The starting design is a 73-residue minibinder modelled against a RusA family crossover junction endodeoxyribonuclease from Burkholderiales, which it meets with its first and third helices.

Target sequence: MPARSPVAPDPIALPLQQPVTLMLPYPVSANRYWRSYVVQGHVQTVVSSEAKAYRREVAWLLKIAKIREPIFGRIALTVTLHPKMPQDARQRMRKYGDQWEDGVSCIDLDNSLKILLDALKGRVFIDDRFVWRIHAERGEPTAEAHVEVTIARVPYVQPQQSLFDSMPLQPLIEDPFES

Starting design: QYPAYRVKVEHGGKKYDITLQVEDDQYYQKLIFQARRSKLKREVYAKAMRILAKRTKDKDVRADLLEALEVLS

This is the structural model for those sequences.
């Protein structure tokens, strides 16, 4: 008989875990992470050596944080991307005030998520469909560029018996056979 | 509270007082991340971890230290 899916076999029985916060490497830009080539008229995309190194370092840091196997069930990711502090930060603050961070070089947040999700897949979650929530933002520049990731379980909610009662299903056209 | 393990390390003619909280996973993970980005920190923390690994009687602490040493090497 086929084995059941490795996704959470009984999510109600799984205990809630305390969130884990990790300091992970600053993502490699997407155009350096994946490289595309035209081979015999077809586009082929491969993972670069830089991407393999990034994945390996993330895997090590996850292991150190006691995430040695994928977490089954729903997860939430909270991501804060910290670019490197420029050497002239004080001069920029003086010149641009509260907008000084607008000029700080940083990889796009959405590209960061693509890289992070790639590096976490198979290590934190089995399948992207169980990533139930993502919160991502730019943080302040730091001495070392990095990304801070918080990984948490998303609790399952018991089916609401009143869901259908509180949302009455009324046909647009009344059924002449029901009363 | 997590135990704090204190180790004295000599490196490059300087003495360092290193505190390791191996059982605090978040602190420990951050320390290793930072150590990988500095040759000085990598070498000093690796020395401290080797000393503690020989000294500790806790098998789980020793295993965690040996795992970190592999990552730093």
């Amino acid at each position: 008989m086929p084995a059941r899916s490795p996704v959470a076999p009984d999510p109600i029985a799984l205990p809630l875990q305390q969130p884990v916060t990790l300091m992970l490497p600053y993502p490699v830009s997407a155009n350096r992470y994946w490289r595309s080539y035209v081979v015999q008229g077809h586009v082929q995309t491969v993972v670069s050596s830089e991407a393999k190194a990034y994945r390996r370092e993330v895997a090590w840091l996850l292991k150190i944080a006691k995430i040695r196997e994928p977490i089954f069930g729903r997860i939430a990711l909270t991501v804060t991307l910290h670019p490197k502090m420029p050497q002239d930060a004080r001069q920029r603050m003086r010149k641009y005030g509260d907008q000084w961070e607008d000029g700080v070089s940083c990889i796009d947040l959405d590209n960061s998520l693509k890289i992070l999700l790639d590096a976490l897949k198979g290590r934190v979650f089995i399948d992207d469909r169980f990533v139930w929530r993502i919160h991502a933002e730019r943080g302040e520049p730091t001495a070392e560029a990095h990304v801070e990731v918080t990984i948490a379980r998303v609790p399952y909610v018991q089916p609401q018996q009143s869901l259908f009662d509180s949302m009455p299903l009324q046909p647009l056209i009344e059924d002449p056979f029901e009363s | 509270q997590y135990p704090a393990y204190r180790v004295k390390v000599e490196h490059g003619g300087k003495k360092y007082d290193i505190t390791l909280q191996v059982e605090d996973d978040q602190y420990y993970q951050k320390l290793i991340f930072q150590a990988r980005r500095s040759k000085l920190k990598r070498e000093v923390y690796a020395k401290a971890m080797r000393i503690l690994a020989k000294r500790t009687k806790d098998k789980d602490v020793r295993a965690d230290l040996l795992e970190a040493l592999e990552v730093l090497s």

On binder helix 1, Gln29, Ile32 and Phe33 cover a largely hydrophobic target patch that includes Leu22, Met23, Leu61 and Ile64, while Arg36 and Arg37 form salt bridges with target Glu57. On helix 3, Val71 rests against target Trp60 and Ile64, and Asp64 and Glu67 pair with the target's basic Lys63, Lys66 and Arg68.

All structures and binding effects here are computed, not measured. Each candidate is made from the incumbent, the best design so far, and compared with it.

## Position 37

What does Arg37→Glu do on helix 1?

It brings a large predicted loss, and the starting design stays. The arginine pairs with target Glu57 and lies against Glu144, whereas the candidate cannot be placed reliably on the target. An acid between two acids probably turns attraction into repulsion.

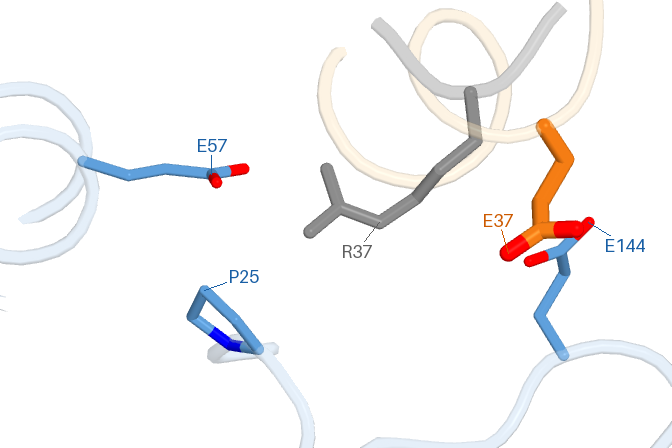
Arg37→Glu overlaid on the earlier pose, with the old side chain gray, the new one orange, and target Pro25, Glu57 and Glu144 blue. In every panel, a dashed line is a polar contact in that particular model; the text follows the consensus of the predictions, so the two can differ.

## Position 32

How does Ile32→Val, on the same helix, fare?

Predicted affinity rises, making this candidate the incumbent. Valine is one carbon smaller but still sits against target Ile64. Elsewhere, binder Asp25 goes from simple contact with target Lys66 to a salt bridge, so the smaller side chain may let the helix settle more favorably.

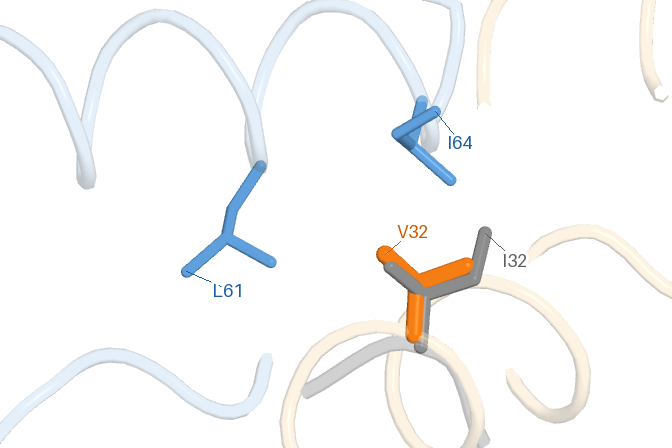
Ile32→Val beside target Leu61 and Ile64.

## Positions 26 and 28

What comes of Gln26→Glu + Tyr28→Met, early in helix 1?

The pair is predicted to stabilize the complex and is carried forward. Gln26 touches target Thr21; Glu26 also reaches Val20 and hydrogen-bonds to the Thr21 backbone. Met28 only grazes target Ile64, where the tyrosine rests against it. Binder Asp25 gains packing with target Ala65 and Lys66, while binder Glu67 loses its salt bridge to Lys63. The backbone bond may contribute, but neither mutation is tested alone.

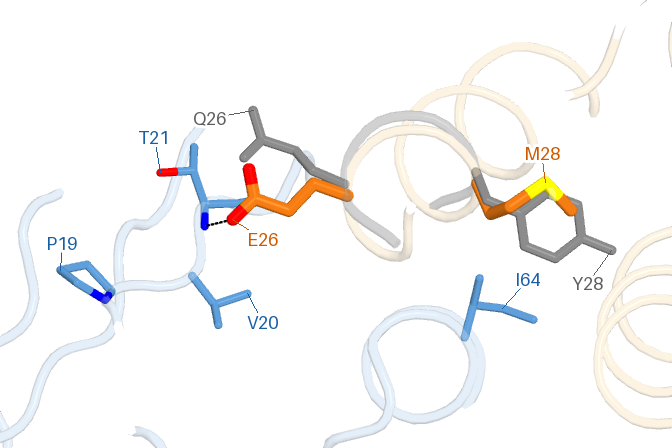
Gln26→Glu + Tyr28→Met with target Pro19, Val20, Thr21 and Ile64.

## Positions 38 and 64

How does the design respond to Ser38→Asp + Asp64→Tyr?

Predicted affinity falls sharply, and both mutations are dropped. Binder Ser38, in a loop, has no lasting target contact, while Asp64 on helix 3 pairs with target Lys66. No dependable bound arrangement emerges for the candidate, so the bulky ring, the new acid or both could be responsible.

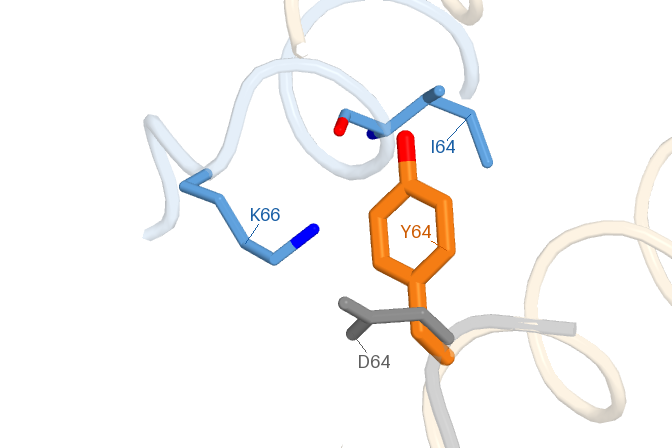
Asp64→Tyr superimposed on the earlier pose, near target Ile64 and Lys66.

## Position 29

What if helix 1 takes Gln29→Arg?

This is expected to hurt badly, so the incumbent stands. Gln29 nestles among target Leu22, Leu61, Ile64 and Ala65 and hydrogen-bonds to the Met23 backbone. The candidate's placement is uncertain, but a long, charged side chain plausibly fits poorly in such a hydrophobic spot.

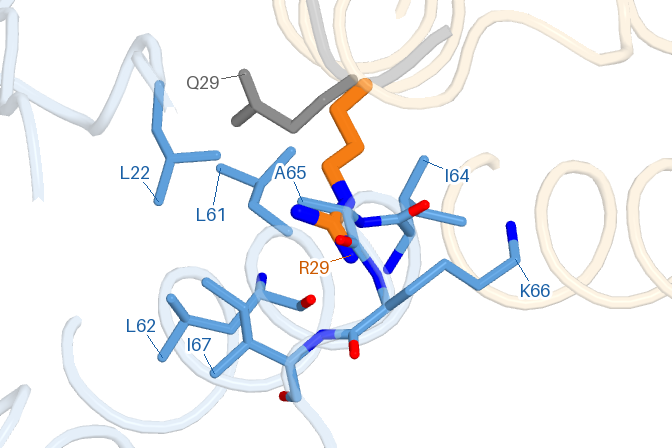
Gln29→Arg laid onto the earlier pose, among target residues including Leu22, Leu61, Ile64 and Ala65.

## Positions 25 and 29

Where does Asp25→Pro + Gln29→Asn lead?

It yields a predicted gain and a new incumbent. Binder Pro25 keeps the aspartate's contacts with target Ala65 and Lys66, though not the salt bridge. Asn29 retains only Leu22 among the glutamine's packing partners, but hydrogen-bonds to the backbones of both target Met23 and Leu61. Binder Val32 now reaches Leu61 too.

Proline often suits the start of a helix, and the shorter amide links a target strand to a target helix. Either feature could help, and their shares cannot be separated.

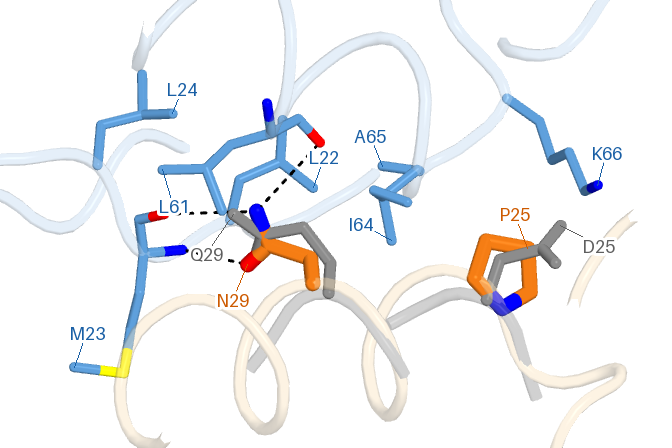
Asp25→Pro + Gln29→Asn with target residues including Leu22, Met23, Leu61, Ala65 and Lys66.

## Lysine at position 64

What is the effect of Asp64→Lys on helix 3?

It is predicted to destabilize the complex and is not kept. The lysine still touches target Lys66, but the aspartate's salt bridge gives way to neighboring positive charges. Binder Glu67 picks up a bridge to Lys66, apparently without offsetting the cost.

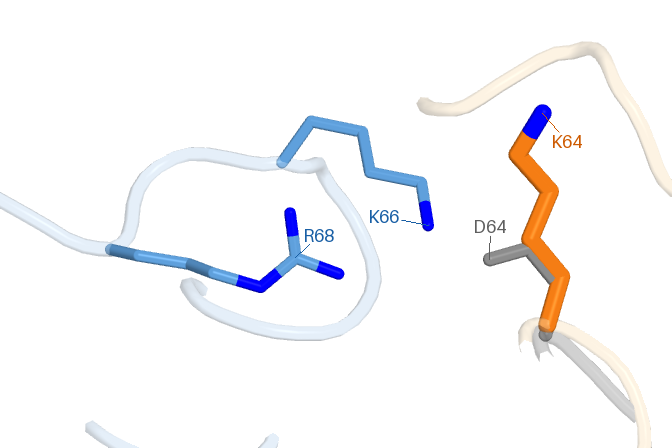
Asp64→Lys near target Lys66 and Arg68.

## Position 71

How does Val71→Gly, near the binder's end, compare?

Predicted affinity is about unchanged, and valine stays. Val71 lies against target Trp60 and Ile64, whereas glycine merely brushes Trp60. Binder Val32 and Leu72 now contact that tryptophan and Glu67 makes a backbone hydrogen bond with it, although Val32 leaves target Leu61. These shifts may make up for the missing side chain.

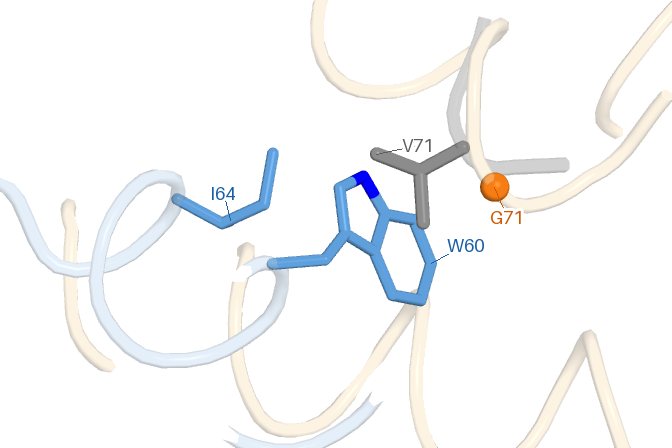
Val71→Gly beside target Trp60 and Ile64.

## Position 37 again

What does Arg37→Glu do in the current incumbent?

Once more the predicted loss is large, and arginine is retained. This time the modelled complex shows Glu37 close to target Glu57, where the arginine makes a salt bridge. That supports charge repulsion as the explanation in both backgrounds.

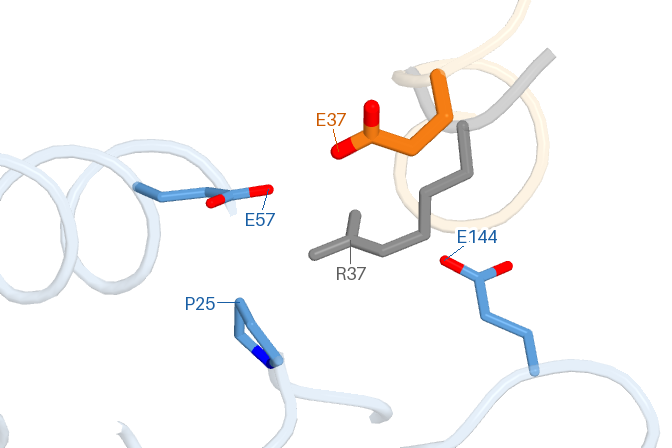
Arg37→Glu with target Pro25, Glu57 and Glu144.

## Asparagine at position 64

What happens with Asp64→Asn?

Predicted affinity holds roughly level, leaving the incumbent in place. The neutral amide replaces the salt bridge to target Lys66 with a hydrogen bond, and binder Glu67 adds its own bridge to that lysine. Read alongside Asp64→Lys, this suggests that a small polar partner for Lys66 suffices, charged or not.

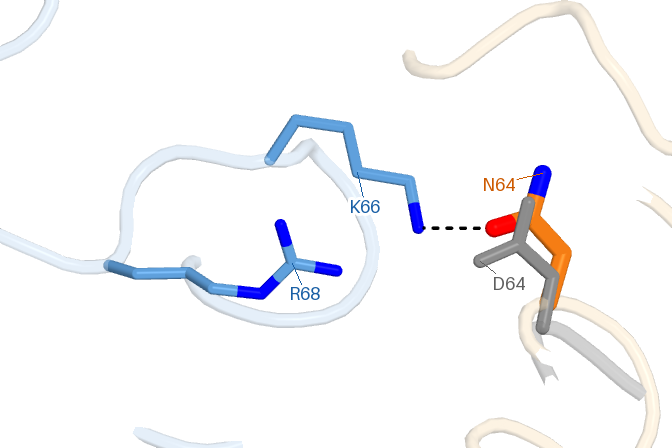
Asp64→Asn near target Lys66 and Arg68.

## Positions 28 and 36

How does Met28→Gln + Arg36→Thr turn out on helix 1?

The combination is predicted to destabilize the complex severely and is set aside. Gln28 makes fuller contact with target Ile64 than methionine does. However, Arg36 lies along target Trp60 and pairs with Glu57, while the short threonine scarcely reaches Glu57. Losing the arginine is the likelier cause, though it is not isolated.

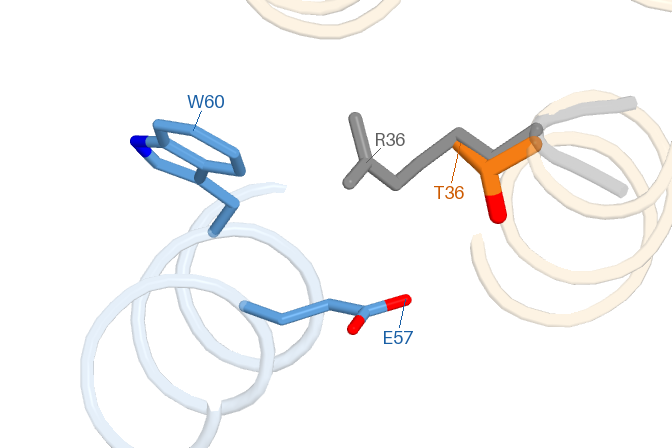
Arg36→Thr beside target Glu57 and Trp60.

## Positions 33 and 67

What follows from Phe33→Trp + Glu67→Asp, one on each contacting helix?

Predicted affinity falls steeply, and neither is kept. Phe33 sits among target Met23, Leu24, Pro25, Leu61 and His146; the larger tryptophan loses Pro25 and gains Glu144. Asp67 preserves the glutamate's salt bridge to target Arg68 and adds one to Lys63, as does binder Glu70. These contacts do not readily explain the result, though the bigger ring may fit less comfortably.

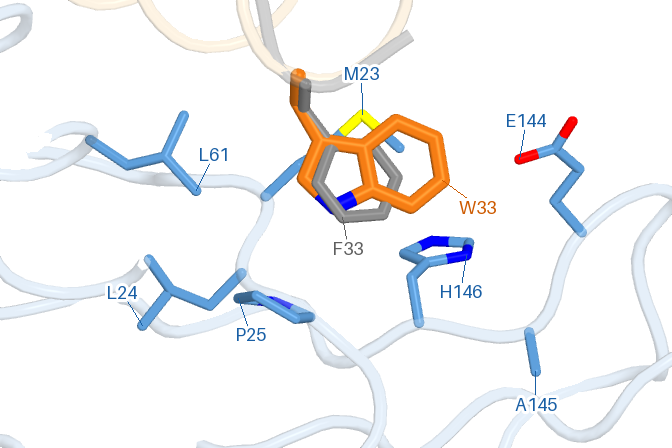
Phe33→Trp among target residues including Met23, Leu24, Pro25, Leu61, Glu144 and His146.

## Positions 26 and 68

What about Glu26→Asp + Ala68→Arg?

Together they are expected to hurt greatly, so the incumbent remains. Glu26 contacts target Val20 and bonds to the Thr21 backbone, while Ala68 on helix 3 just skims target Ile64. The candidate has no trustworthy binding geometry. Aspartate may be too short for that bond, or arginine may crowd the target's already basic helix.

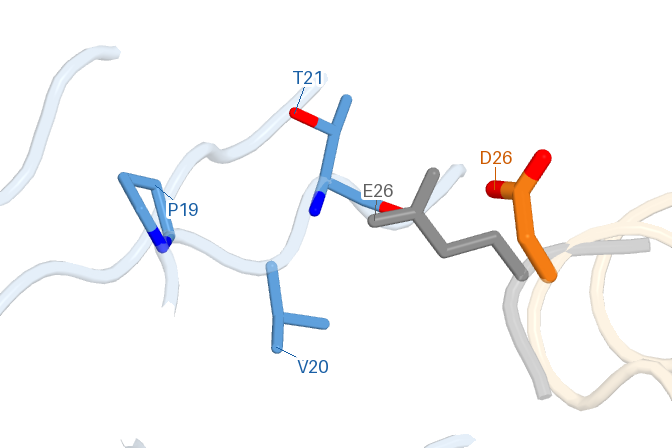
Glu26→Asp with target Pro19, Val20 and Thr21.

## Position 25

How does the binder take Pro25→Leu?

The result is a predicted loss, and proline stays. Leucine touches the same target residues, Ala65 and Lys66, and binder Glu67 even gains a salt bridge to Lys66. The contacts offer no clear cause; proline's rigid backbone may be what matters this early in helix 1.

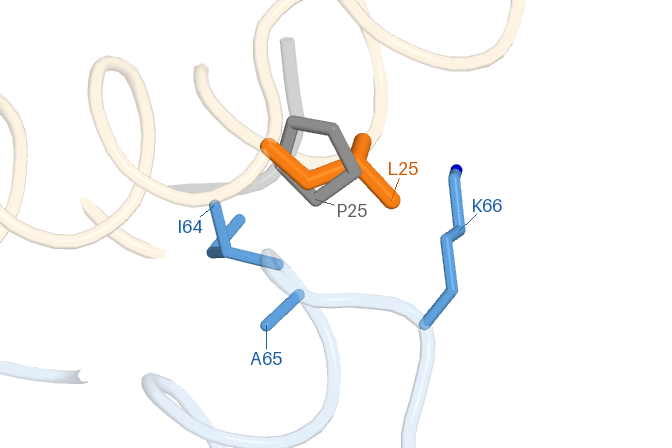
Pro25→Leu beside target Ile64, Ala65 and Lys66.

## Positions 26 and 30

What does Glu26→Gln + Lys30→Ala do on helix 1?

It makes little predicted difference and is not adopted. Gln26 keeps the contact with target Val20 and the bond to the Thr21 backbone, while losing the packing against Thr21. Alanine touches target Met23 as the lysine does, and binder Val32 loses contact with Ile64. The two charges appear dispensable, at least when removed together.

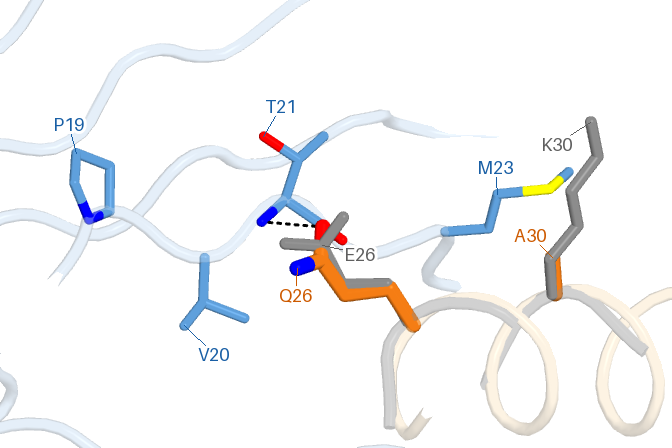
Glu26→Gln + Lys30→Ala with target Pro19, Val20, Thr21 and Met23.

## The resulting design

The best design overall carries Asp25→Pro + Gln26→Glu + Tyr28→Met + Gln29→Asn + Ile32→Val. It shows a large predicted gain over the start, and its interface is modelled with confidence.

Final design: QYPAYRVKVEHGGKKYDITLQVEDPEYMNKLVFQARRSKLKREVYAKAMRILAKRTKDKDVRADLLEALEVLS

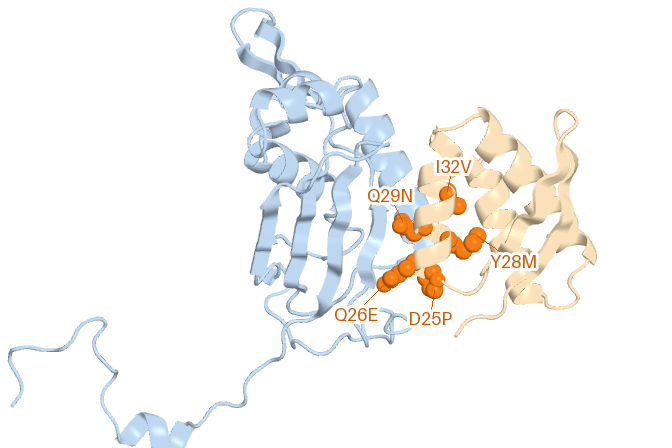
The final complex, with the target pale blue, the binder pale orange and the side chains that differ from the start as orange spheres.

## What the target wants

The predictions favor a binder whose first helix carries most of the interface. It has proline at 25, glutamate or glutamine at 26 to reach the target's Thr21 backbone, and a small amide at 29 to bond with the Met23 and Leu61 backbones. A compact valine at 32 and phenylalanine at 33 cover the hydrophobic patch, and arginines at 36 and 37 meet target Glu57. Helix 3 looks more tolerant: aspartate or asparagine at 64 can partner target Lys66, and position 71 can lose its side chain.

The predictions disfavor an acid at binder position 37, arginine at 29, lysine at 64 and leucine in place of proline at 25. Aspartate at 26, tryptophan at 33, threonine at 36, tyrosine at 64 and the mutations that accompany them also warrant caution, although each is seen only as part of a pair.